# Design review: a nanobody against a Flavobacterium DUF4595 protein

The binder covers a broad surface of β-strands and adjoining loops on a DUF4595 domain-containing protein from Flavobacterium, where charged side chains mingle with aromatic and aliphatic ones.

Target sequence: MKRLSIVLGVAAIALLASCSNDEFVDTIDDSSSEIDGKLNPNAVLVKRIVATSNNGGSVTTDDYVYNGSKLSKVVSTDGRQVSYIYTGNLITERDYFNNNVLNSKELYEYNANNQLTTYKRINSSNTVTYKAVFSYNSDGTVTVNGYRGDVVSQSNMKVNRKIFFSNGKVSRMETYRTVNGSPVTEAHDFSYDTKNSPFKGILGFDKLTYHDIALNGNVNNVTSIAVSGVSAANSVSDQIQYTYNSGNYPVSANRGSVTFQYYY

Starting nanobody (VHH): EVQLLESGGGLVQPGGSLRLSCAASGRSLDDFATAWFRQAPGKERELVSEIDPYDNTYYADSVKGRFTISRDNSKNTLYLQMNSLKPEDTAVYYCNARDSAAVFGLHYWGQGTLVTVSS

All structures and outcomes here are computed rather than measured. Numbering is sequential along each chain, not by an antibody scheme. Every mutation is in the binder, and each variant is built on and compared with the best design so far.

## 1. p.Glu50Gln, p.Ala102Gly

Glu50 in CDR2 forms a salt bridge with target Arg80, while Ala102 in CDR3 has no steady partner. The pair is predicted to enhance affinity and is carried forward.

Gln50 hydrogen-bonds to target Arg80, and Gly102 grazes target Asp62. Binder Arg98 gains salt bridges with target Asp62 and Asp78 and a hydrogen bond to Ser76. A more flexible CDR3 may allow this, though neither mutation is isolated.

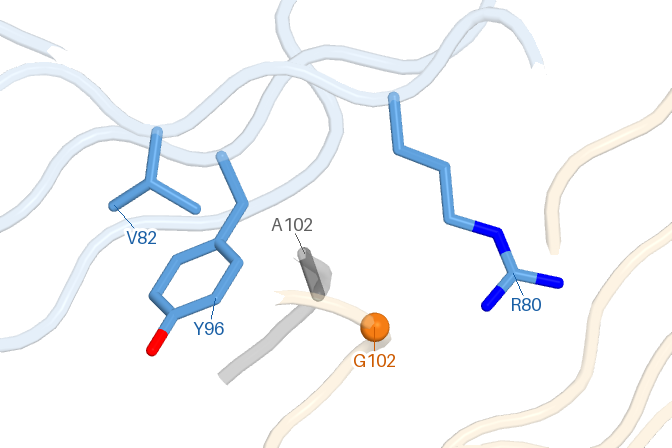
p.Ala102Gly, with the old side chain gray, the new residue orange, and target Arg80, Val82 and Tyr96 blue. Here and below, any dashes link polar atoms that lie close in one sampled model; some don't hold up in repeat predictions, and the text doesn't count them.

## 2. p.Asp30Glu, p.Phe104Ser

Asp30 in CDR1 brushes target Lys2 and Arg3; Phe104 in CDR3 rests against target Phe199 and Asn216. Following these mutations, predicted binding is essentially unaltered, and neither is kept.

Glu30 reaches target Arg177 for a salt bridge, and Ser104 meets target Ile49. Either the ring is dispensable or the effects cancel.

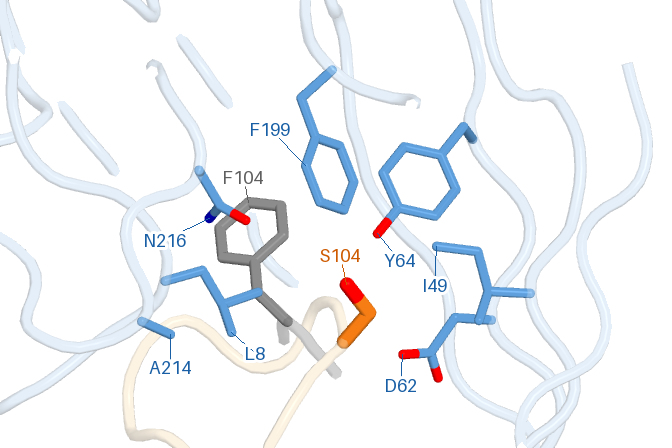
p.Phe104Ser near target Ile49, Phe199 and Asn216.

## 3. p.Gly26Ala, p.Asp52Glu, p.Pro53Val, p.Asp55Glu

Gly26 in CDR1 makes backbone hydrogen bonds with target Ala233 and Val236. In CDR2, Asp52 pairs with target Arg121, Pro53's backbone with Lys2, and Asp55 with Lys2 and Arg148. The variant is predicted to bind far less strongly and is dropped.

The pose shifts. The glutamates keep the arginine bridges, but Ala26 loses its backbone bonds, and positions 53 and 55 release target Lys2. Preserving charge seems insufficient when loop geometry changes.

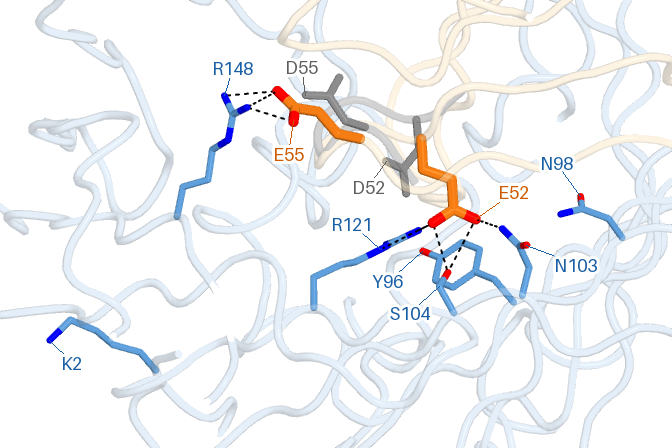
p.Asp52Glu and p.Asp55Glu near target Lys2, Arg121 and Arg148.

## 4. p.Tyr54Arg, p.Thr57Gln, p.Arg98Ile

In CDR2, Tyr54 lies against target Tyr119, Arg121 and Tyr130, and Thr57 skims Asn103. Arg98 in CDR3 bridges target Asp62 and Asp78. When these mutations are introduced, predicted binding declines sharply, so they are discarded.

No reliable pose emerges. Plausibly, isoleucine abandons the target's aspartates while Arg54 is repelled by target Arg121.

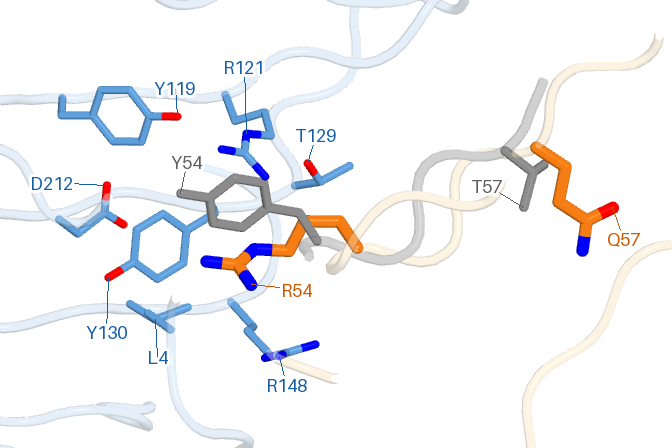
p.Tyr54Arg and p.Thr57Gln with target Tyr119, Arg121 and Tyr130.

## 5. p.Gly26Asp, p.Tyr108Phe

Gly26 bonds to the backbone of target Ala233 and Val236, and Tyr108 in CDR3 leans on target Val258. The pair is predicted to reduce affinity and is not kept.

Phe108 preserves its contact, but Asp26 loses the backbone bonds, as alanine did. This suggests that a side chain at 26 hinders close approach.

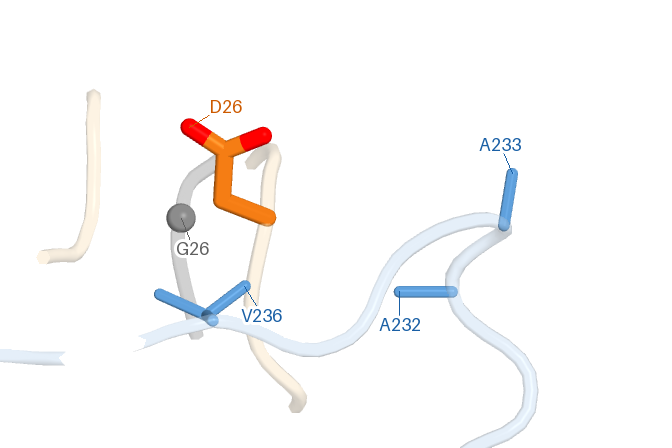
p.Gly26Asp beside target Ala232, Ala233 and Val236.

## 6. p.Arg27Asn, p.Phe32Tyr, p.Asn96Ala, p.Leu106Phe

In CDR1, Arg27 pairs with target Asp238 and Phe32 contacts Ile213. In CDR3, Asn96 hydrogen-bonds to target Arg80 and Leu106 contacts Ile213 and Arg255. Following these mutations, predicted binding is greatly reduced, and all are dropped.

The pose moves, with only Tyr32 of these keeping its partner. Binder Asp31 gains salt bridges to target Arg161 and Arg177, which apparently cannot offset the lost anchors.

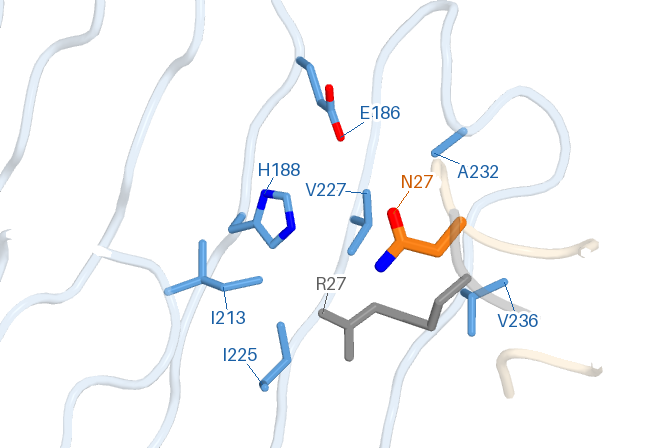
p.Arg27Asn near target Glu186, His188, Val227 and Val236.

## 7. p.Ser28Ile, p.Leu106Val

Ser28 in CDR1 lightly contacts target Arg3 and Asn234; Leu106 sits against target Ile213 and Arg255. The variant is expected to bind about as strongly and is not adopted.

In a shifted pose, Ile28 finds no lasting partner and Val106 retains target Arg255. A smaller aliphatic residue seems tolerated at 106.

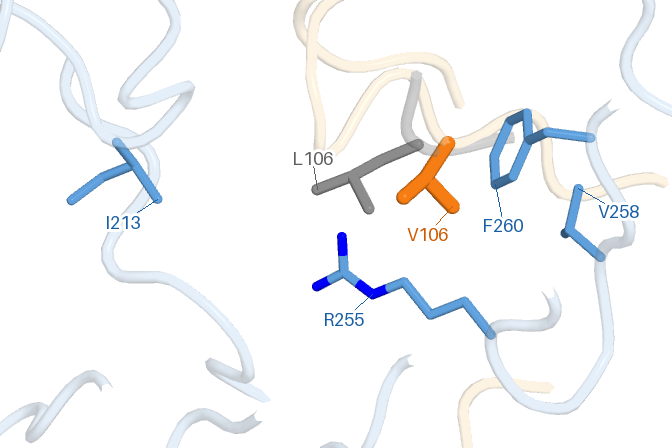
p.Leu106Val with target Ile213, Arg255 and Val258.

## 8. p.Ser28Tyr, p.Gln50Glu, p.Ala101Val, p.His107Asn

Ser28 brushes target Arg3 and Asn234, and Gln50 bonds to Arg80. In CDR3, Ala101 grazes target Tyr96 and His107 covers Ala51 and Thr60. With these mutations, predicted binding holds steady, and the best design so far stands.

The pose shifts. Tyr28 meets target Arg177, Val230 and Asn234, and Glu50 restores its salt bridge, while Val101 and Asn107 make little contact. Gains and losses may balance.

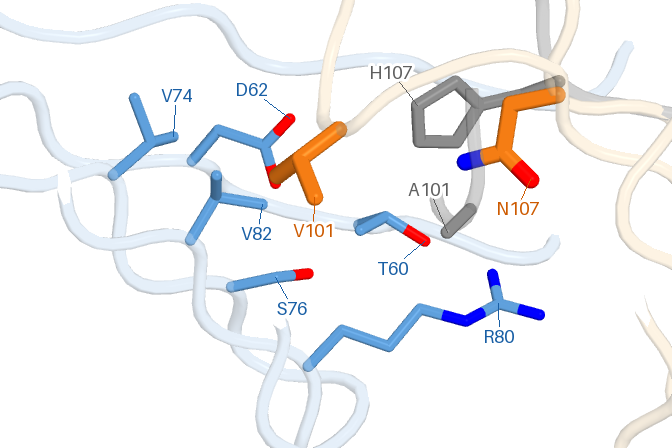
p.Ala101Val and p.His107Asn near target Thr60, Val74 and Val82, with the old binder laid onto the new pose.

## 9. p.Ser28Tyr, p.Ala33Tyr, p.Ala101Pro, p.Tyr108Ile

Ser28 has only its light contacts, and Ala33 in CDR1 has no steady ones. Ala101 skims target Tyr96, and Tyr108 rests on Val258. The combination is predicted to enhance affinity and becomes the best design so far.

Tyr28 contacts target Asn234. Tyr33 lies against target Tyr96 and hydrogen-bonds to Arg121, while Pro101 nestles among target Val74, Arg80 and Val82. Ile108 merely grazes target Ser257. Filling unused space probably helps, and proline may also stiffen CDR3.

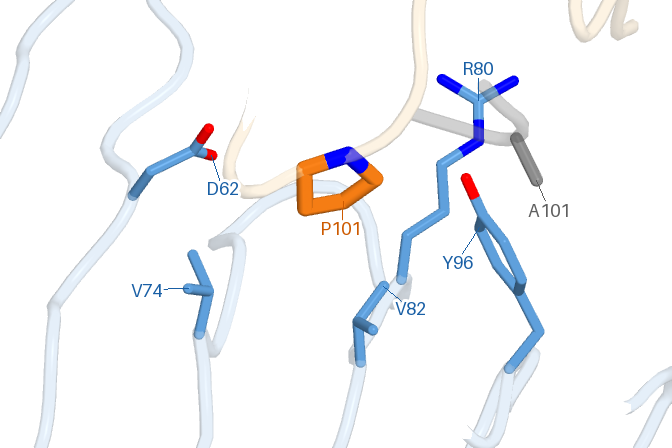
p.Ala101Pro with target Val74, Arg80 and Val82, the old binder laid onto the new pose.

## 10. p.Arg27Ser, p.Tyr33Asp, p.Asn56Lys, p.Gly102Lys

Arg27 holds target Val236 and Asp238, and Tyr33 engages Tyr96 and Arg121. Asn56 in CDR2 bonds to target Asn103; Gly102 skirts target Asp62, Tyr64 and their neighbors. Following these mutations, predicted binding is much reduced, and none is kept.

Ser27 and Asp33 largely disengage, Lys56 bonds to target Ser124, and Lys102 approaches the like-charged target Arg121. In the shifted pose, binder Arg98 also loses target Asp62 and Ser76. Any of these could contribute.

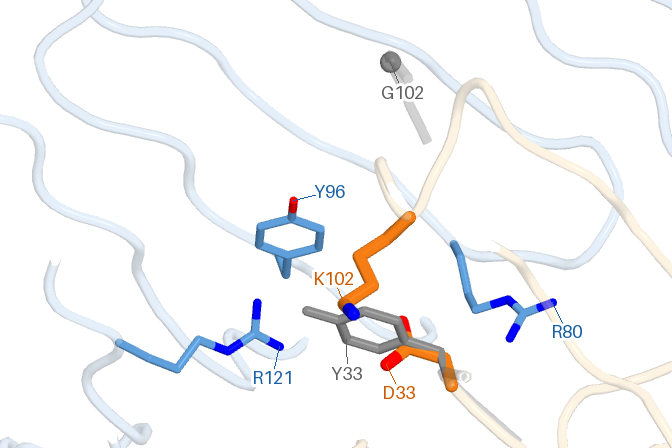
p.Gly102Lys and p.Tyr33Asp near target Arg80, Tyr96 and Arg121, with the old binder laid onto the new pose.

## 11. p.Asp31Tyr, p.Tyr54Phe, p.Phe104Asp

Asp31 in CDR1 now lacks a steady partner. Tyr54 contacts target Arg121, Tyr130 and Arg148, and Phe104 contacts target Leu215, Ile240 and Arg255. The variant is predicted to bind more strongly, and all three mutations are carried forward.

Tyr31 lies across target Thr175 and Arg177 and hydrogen-bonds to Glu186. Phe54 retains target Arg121 and Tyr130. Asp104 settles by target Phe199 and Phe260, hydrogen-bonding to Tyr262. The added packing and hydrogen bonds plausibly share the credit.

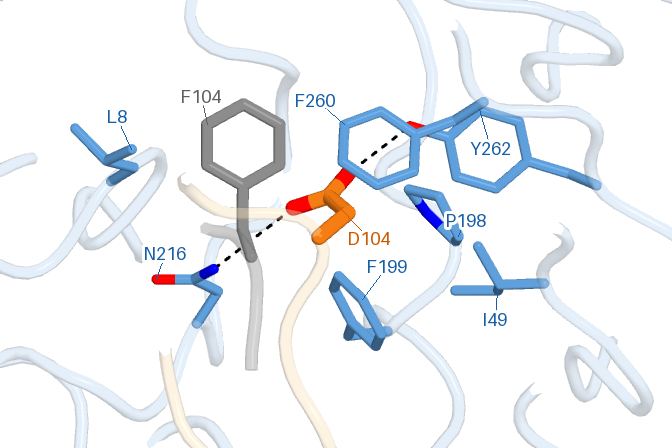
p.Phe104Asp with target Phe199, Phe260 and Tyr262.

## 12. p.Tyr31Asn, p.Gln50Glu, p.Pro101Val, p.Asp104Leu

Tyr31 bonds to target Glu186, Gln50 to Arg80 and Asn98, and Asp104 to Tyr262. Pro101 sits against target Val74, Arg80 and Val82. When these mutations are introduced, predicted binding declines, so they are set aside.

Glu50 gains a salt bridge with target Arg80, but Asn31 and Val101 keep only faint contacts, and Leu104 touches target Phe260 without the hydrogen bond. These losses likely outweigh the charge pair.

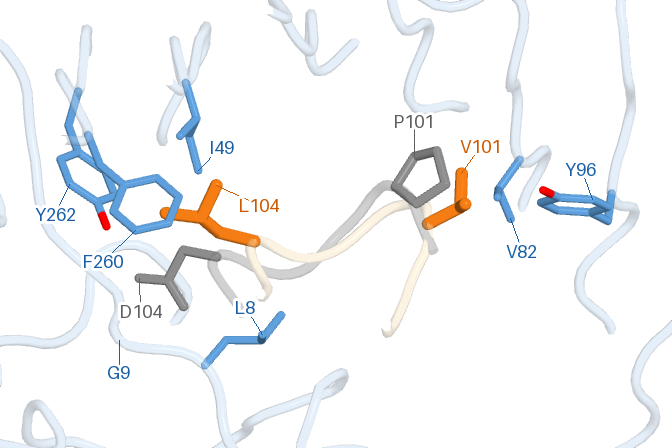
p.Asp104Leu and p.Pro101Val with target Val82, Phe260 and Tyr262.

## 13. p.Asp30Glu, p.Tyr31Ser, p.Gly102Asp

Asp30 now bridges to target Arg177, which Tyr31 also covers. Gly102 lightly touches target Asp62 and a largely aromatic patch. The combination is predicted to reduce affinity greatly and is discarded.

The pose is too uncertain to show why. Glu30 appeared in a neutral variant, so suspicion falls on losing the Tyr31 ring and placing an acid near target Asp62.

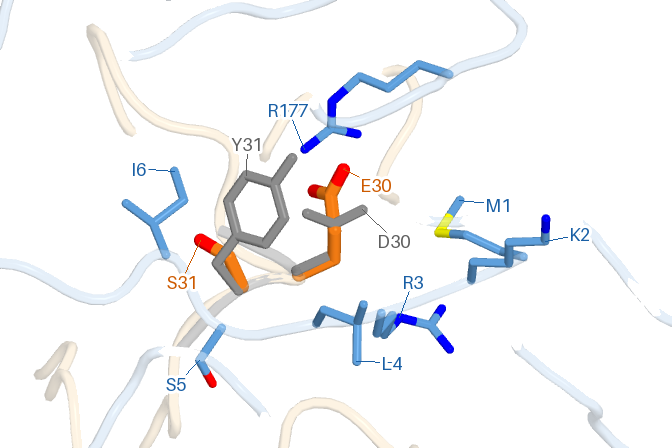
p.Tyr31Ser and p.Asp30Glu near target Arg3, Ser5 and Arg177, with the variant laid onto the earlier design's pose.

## 14. p.Tyr31Phe, p.Asp99Gly, p.Leu106Phe

Tyr31 hydrogen-bonds to target Glu186. In CDR3, Asp99 has no steady partner, and Leu106 brushes target Arg255 and Ser257. Following these mutations, predicted binding is far weaker, and they are dropped.

The pose shifts: Phe31 moves to target Arg121 and Ile213, Gly99's backbone bonds to Arg80, and Phe106 meets Val258. Binder Gly26 loses its backbone bonds. The missing hydroxyl, a looser CDR3 or bulk at 106 could each be responsible.

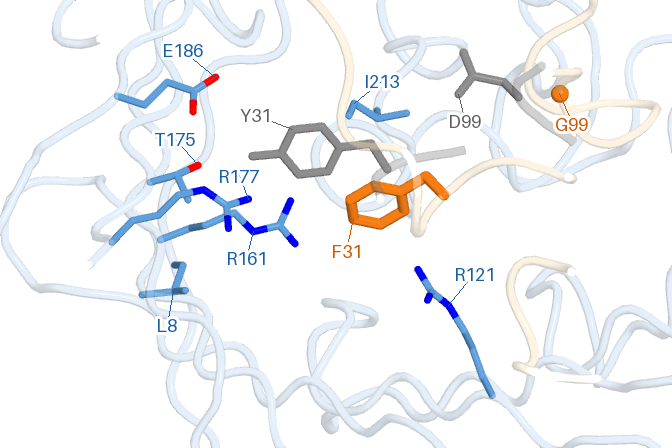
p.Tyr31Phe and p.Asp99Gly with target Arg121, Glu186 and Ile213.

## What the predictions favor

The best design overall is variant 11, which combines the mutations of variants 1, 9 and 11. It has a confidently modelled interface and is predicted to bind far better than the start.

Final sequence: EVQLLESGGGLVQPGGSLRLSCAASGRYLDYFYTAWFRQAPGKERELVSQIDPFDNTYYADSVKGRFTISRDNSKNTLYLQMNSLKPEDTAVYYCNARDSPGVDGLHIWGQGTLVTVSS

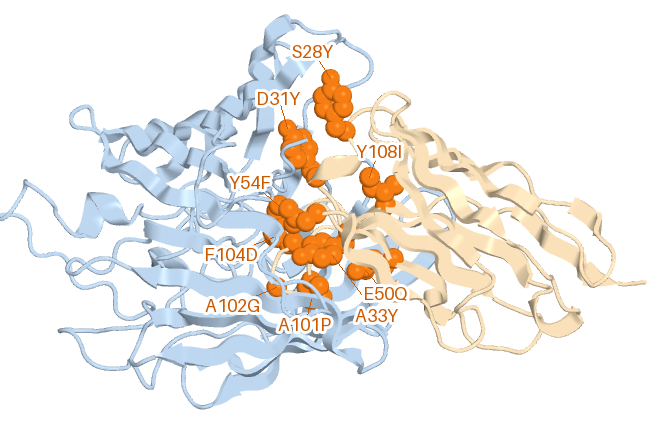
The final complex, with the target pale blue, the binder pale orange and side chains that differ from the start as orange spheres.

Mutations always came in groups, so preferences at single positions are inferences. In CDR1, the predictions favor glycine at 26 for backbone pairing with target Ala233 and Val236, and arginine at 27 for target Asp238. Tyrosines at 31 and 33 offer both a flat ring and a hydroxyl, suiting target Arg177 and Glu186, and Tyr96 and Arg121, respectively.

In CDR2, they favor a hydrogen-bonding residue at 50 for target Arg80, with no clear advantage from a charge. Target Arg121 is well served by an acid at 52 and an aromatic ring at 54.

In CDR3, they favor arginine at 98 for target Asp62 and Asp78, proline at 101 against target Val74 and Val82, and glycine at 102. At 104, aspartate offers a hydrogen bond to target Tyr262.

The changes to avoid are those recurring in variants predicted to bind worse: a side chain at 26, loss of Arg27 or Tyr31, a charged residue at 102, and phenylalanine at 106.